User: Which surface of elongation factor 1-beta does this antibody Fv cover?

Target: MGEVAVQYKIMPDPDIEVNVDDLMNLLQNLDESLGKVHNVEKKPLAFGLMFIELHAVIEDAEGLIDKFEAEMSSIEGVGEIEVLGMGRLL

Starting design: VH: QVQLVQSGAEVKKPGASVKVSCKASGYNFKVYEMNWMRQAPGQGLEWMGWIIPVFGKTTYADKFQGRVTFTLDTSISTAYMELSRLRSDDTAVYYCARGRKIPKFTVFTFDIWGQGTLVTVSS VL: DVVMTQSPLSLPVTLGQPASISCRSSQSLLYSNGNNYLHWYLQKPGQSPQLLIYLASKRASGVPDRFSGSGSGTDFTLKISRVEAEDVGVYYCMQNLHVPDTFGQGTKLEIK

Expert: It covers the C-terminal strand around R88, strand residues V4 to Q7 and H55, M1, the D60 to E62 loop and helix residue I65. Target residues have no prefix, while H: and L: mark the binder's heavy and light chains, each numbered sequentially. All structures and binding effects here are computed, not measured.

User: What do H:V31L and H:K101Y do together?

Expert: Predicted binding is greatly reduced. In the starting design, H:V31 makes a backbone-to-backbone hydrogen bond with M86, and H:K101 lies against I65 and M86. The candidate cannot be placed reliably, so neither change can be singled out.

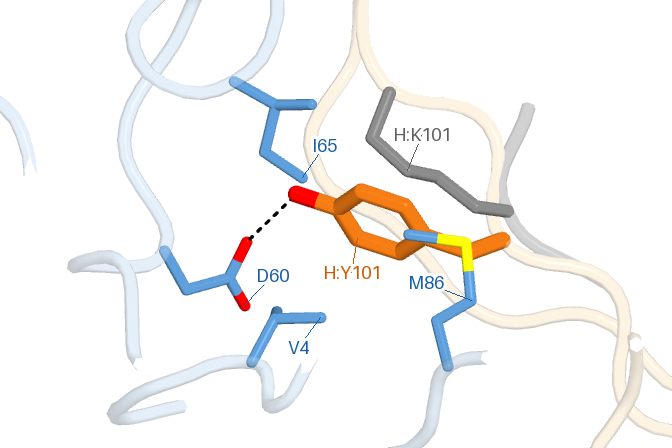
H:K101Y near V4, D60, I65 and M86, with the old side chain gray, the new one orange and target residues blue. Throughout, dashed lines are the polar contacts of just the one model drawn; the discussion ignores those that don't recur across predictions.

User: What about H:F55Q with H:T59W?

Expert: This candidate ranks far lower, with no dependable bound structure. H:F55 covers A5, V6, Q7 and the target's H55, whereas H:T59 only grazes L90. Losing the aromatic cover may hurt, as may adding a bulky tryptophan.

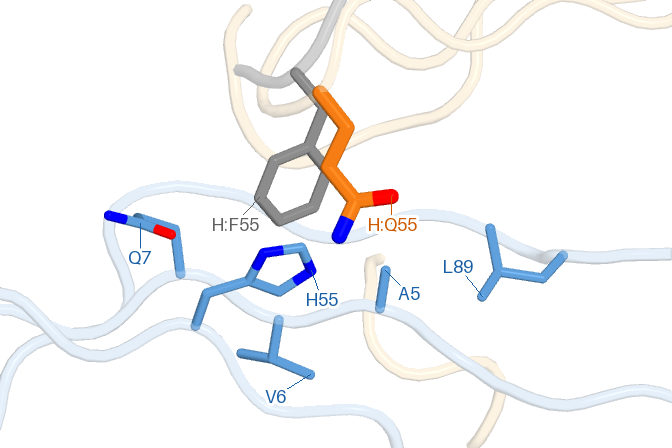
H:F55Q laid onto the earlier pose, beside target residues A5, V6, Q7 and H55.

User: And H:V54I with L:N96I?

Expert: Predicted binding is essentially unchanged, so the starting design stays. H:I54 meets Q7, L84 and G85 just as valine does. L:I96 rests against R88, which asparagine hardly reaches, but the pair brings no net benefit.

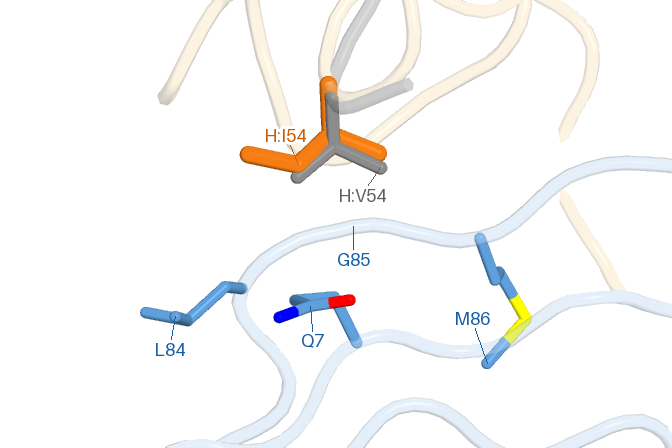
H:V54I beside Q7, L84 and G85.

User: How does H:W50Y fare alone?

Expert: Predicted affinity is higher, making this the best design so far. Tyrosine keeps tryptophan's contact with R88 and the hydrogen bond to its backbone, and also reaches L90. That added nonpolar contact plausibly explains the gain.

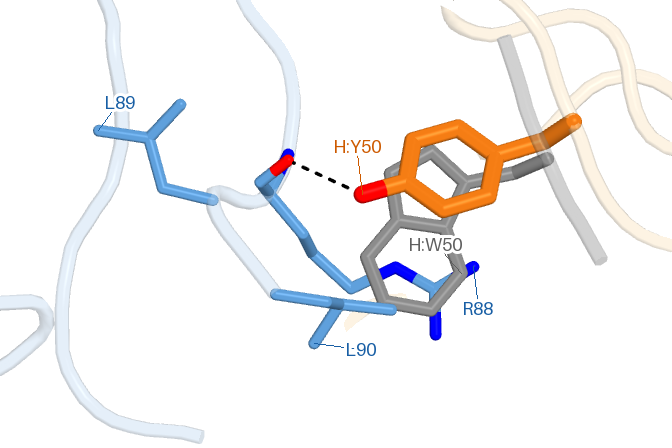
H:W50Y with R88, L89 and L90.

User: Building on that, what about H:F108Y and L:L97A?

Expert: Predicted affinity is much lower. H:F108 sits against V4, G87 and R88, but tyrosine retains only R88, perhaps because its hydroxyl fits poorly. Shortening L:L97 also gives up contact with M1, so either loss could matter.

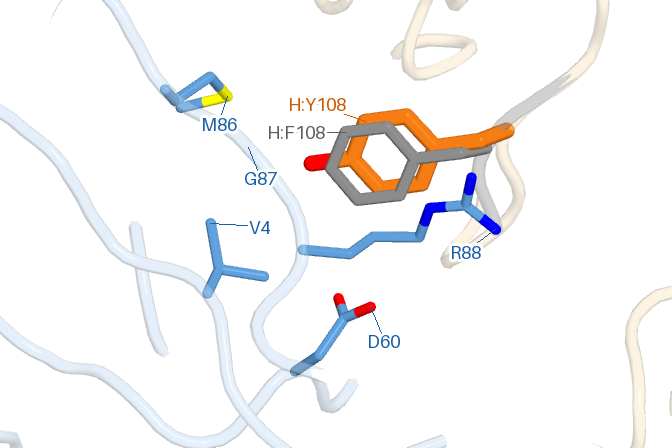
H:F108Y among V4, G87 and R88.

User: What happens with H:I52H and H:F108T?

Expert: The pair ranks far below the best design so far, and its placement is uncertain. H:I52 and H:F108 both lie against G87. Glycine leaves the strand's backbone exposed, and more polar replacements may cover it poorly.

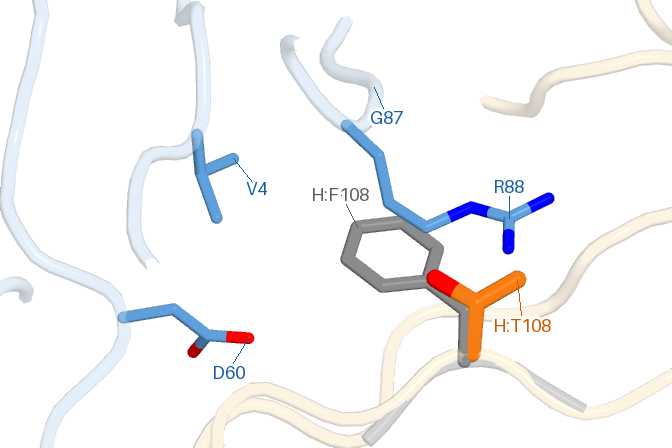
H:F108T superimposed on the earlier pose near V4, G87 and R88.

User: And H:E33L with L:D101L?

Expert: Predicted binding is sharply reduced, and no reliable complex emerges. Both original residues form salt bridges with R88, and H:E33 also hydrogen-bonds to its backbone. Leucine can do neither, probably leaving the arginine's charge uncompensated.

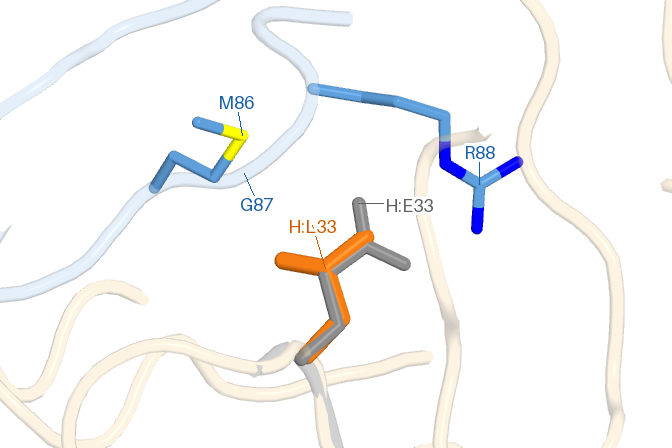
H:E33L placed on the earlier pose beside M86, G87 and R88.

User: What do H:P103G and H:T106V do?

Expert: The candidate ranks lower. H:T106 touches D60 and A61, while valine touches V4, D60 and I65 and adds a backbone hydrogen bond to D60. Elsewhere, H:F105 gains contact with E62, and L:Y31 and L:Y37 with D60. These gains do not explain the result. Neither residue at H:103 contacts the target steadily, though glycine might loosen the loop.

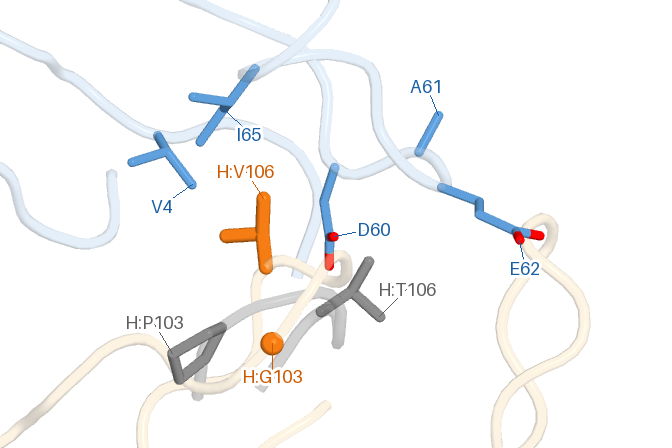
H:T106V and H:P103G with V4, D60, A61 and I65.

User: What if H:Y50W restores tryptophan, alongside H:F110L?

Expert: Predicted affinity is lower, so H:Y50 stays. Tryptophan loses the L90 contact, leucine loses the faint touch of H:F110 on R88, and the hydrogen bond from H:N35 to R88 disappears. This agrees with the earlier preference for tyrosine, leaving the share of H:F110L unclear.

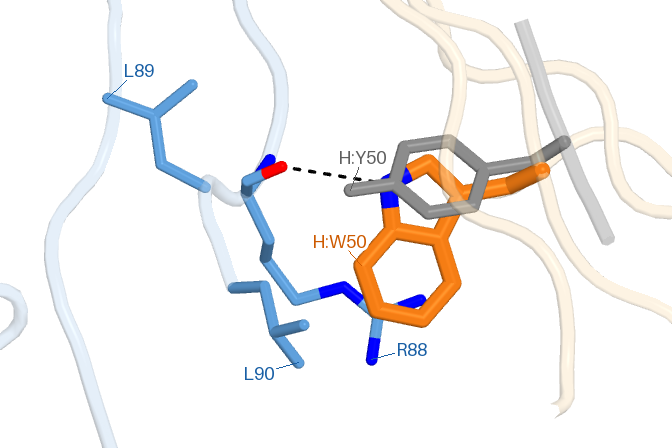
H:Y50W beside R88, L89 and L90.

User: How about H:V54L with L:Y37R?

Expert: They rank far lower, with no trustworthy binding arrangement. H:V54 normally meets Q7, L84 and G85, and L:Y37 meets M1. Leucine's different branching could fit badly, or charged arginine could be a poor neighbor for methionine.

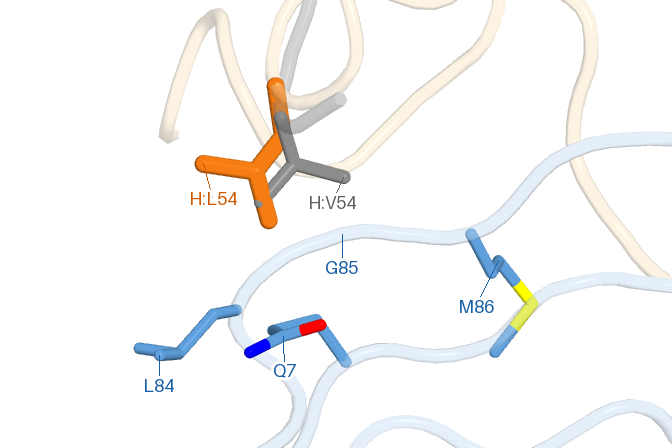
H:V54L near Q7, L84 and G85.

User: What does H:F108P do by itself?

Expert: Predicted binding is greatly reduced, and the complex cannot be modelled with confidence. Proline removes the aromatic ring that spans V4, G87 and R88 and also constrains the backbone. Both effects may contribute.

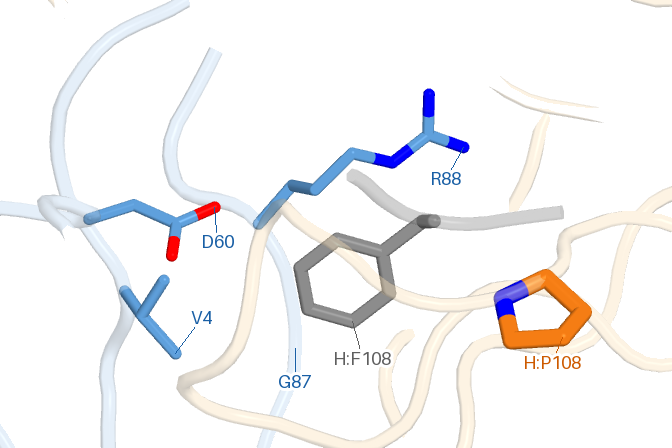
H:F108P overlaid on the earlier pose with V4, G87 and R88.

User: And H:E33A alone?

Expert: Predicted affinity is far lower, with no convincing placement. Alanine cannot reproduce glutamate's salt bridge to R88 or its hydrogen bond to that backbone, and offers less surface to G87. L:D101 is still present, which suggests it cannot anchor R88 without H:E33.

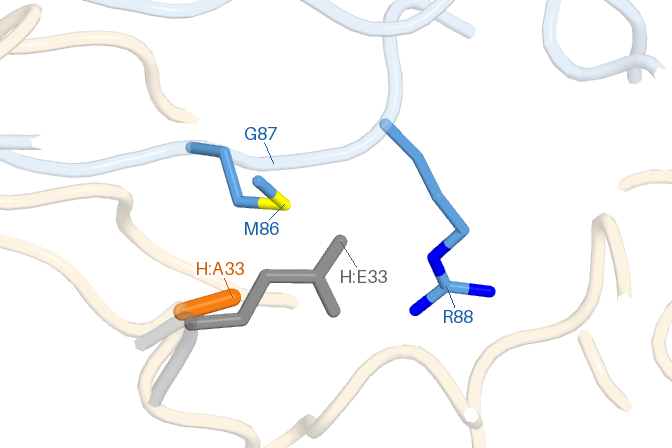
H:E33A laid onto the earlier pose near M86, G87 and R88.

User: What about H:V31K with H:T106A?

Expert: Predicted binding is improved, and both changes carry forward. H:K31 keeps the backbone hydrogen bond with M86 and adds contact with G85, perhaps through its longer side chain. H:A106 touches D60 and A61 as threonine does, and H:W47 gains contact with L90. The benefit cannot be assigned to either change alone.

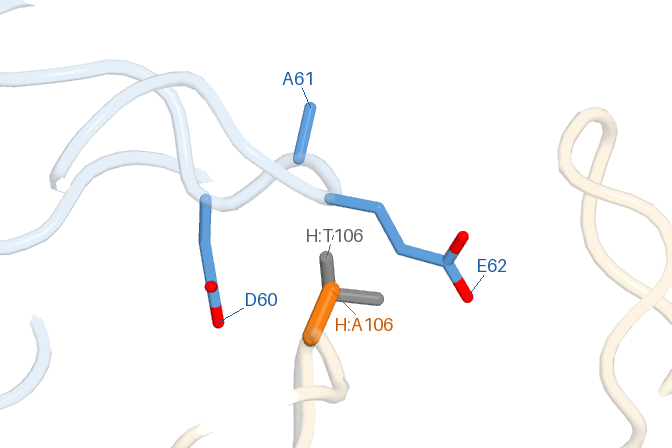
H:T106A beside D60, A61 and E62.

User: How do H:K101R and H:I102E fare?

Expert: This candidate ranks higher and becomes the best design so far. H:K101 by now forms a salt bridge with D60 besides touching I65 and M86, and arginine keeps all of these. Neither residue at H:102 holds a steady contact. Arginine's broader charged group may suit D60, but the contacts do not reveal the cause.

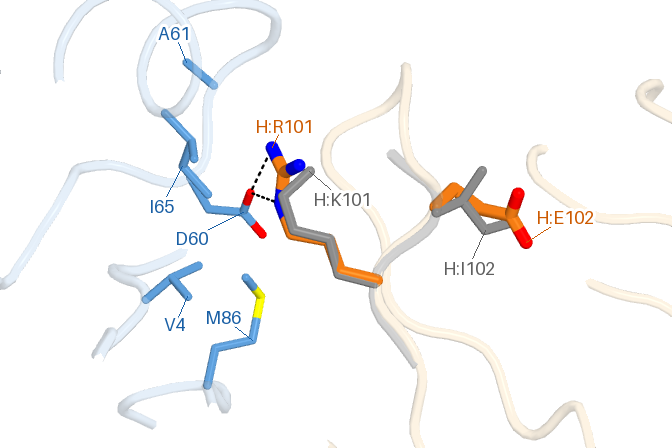
H:K101R and H:I102E with D60, I65 and M86.

User: And H:F108V with L:N35D?

Expert: Predicted affinity is much lower. Valine keeps R88 but loses V4 and G87. L:N35 hydrogen-bonds to E62, whereas aspartate puts a like charge beside it, probably causing repulsion. H:V54 also loses L84, and new contacts from L:Y31 to E59 and A61 do not compensate.

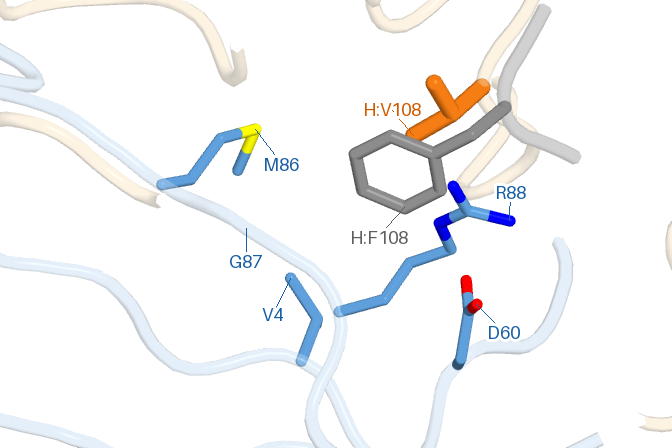
H:F108V among V4, G87 and R88.

User: Which design is best overall?

Expert: The one carrying H:V31K, H:W50Y, H:K101R, H:I102E and H:T106A. It ranks far higher than the start, and its interface is confidently predicted.

Final design: VH: QVQLVQSGAEVKKPGASVKVSCKASGYNFKKYEMNWMRQAPGQGLEWMGYIIPVFGKTTYADKFQGRVTFTLDTSISTAYMELSRLRSDDTAVYYCARGRREPKFAVFTFDIWGQGTLVTVSS VL: DVVMTQSPLSLPVTLGQPASISCRSSQSLLYSNGNNYLHWYLQKPGQSPQLLIYLASKRASGVPDRFSGSGSGTDFTLKISRVEAEDVGVYYCMQNLHVPDTFGQGTKLEIK

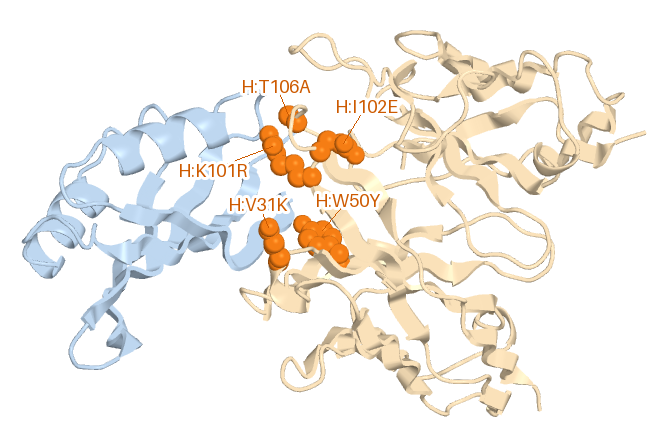
The whole final complex, with the target pale blue, the binder pale orange and side chains that differ from the start as orange spheres.

User: What does this target want from a binder?

Expert: The predictions favor surrounding R88 with acidic side chains at H:33 and L:101 and hydrogen bonds from H:N35 and H:Y50, whose ring also reaches L90. They favor nonpolar cover over the strands from H:F108, H:I52 and H:F55, with valine or possibly isoleucine at H:54, and over M1 from L:Y31, L:Y37 and L:L97. Lysine at H:31 with alanine at H:106 is favored as a pair, as is arginine at H:101, facing D60, with glutamate at H:102.

The clearest things to avoid are removing the charge of H:E33 and replacing H:F108, each supported by a single change. With less certainty, since the evidence comes from pairs, the predictions also disfavor polar replacements over the strands, glycine at H:103 and a negative charge beside E62.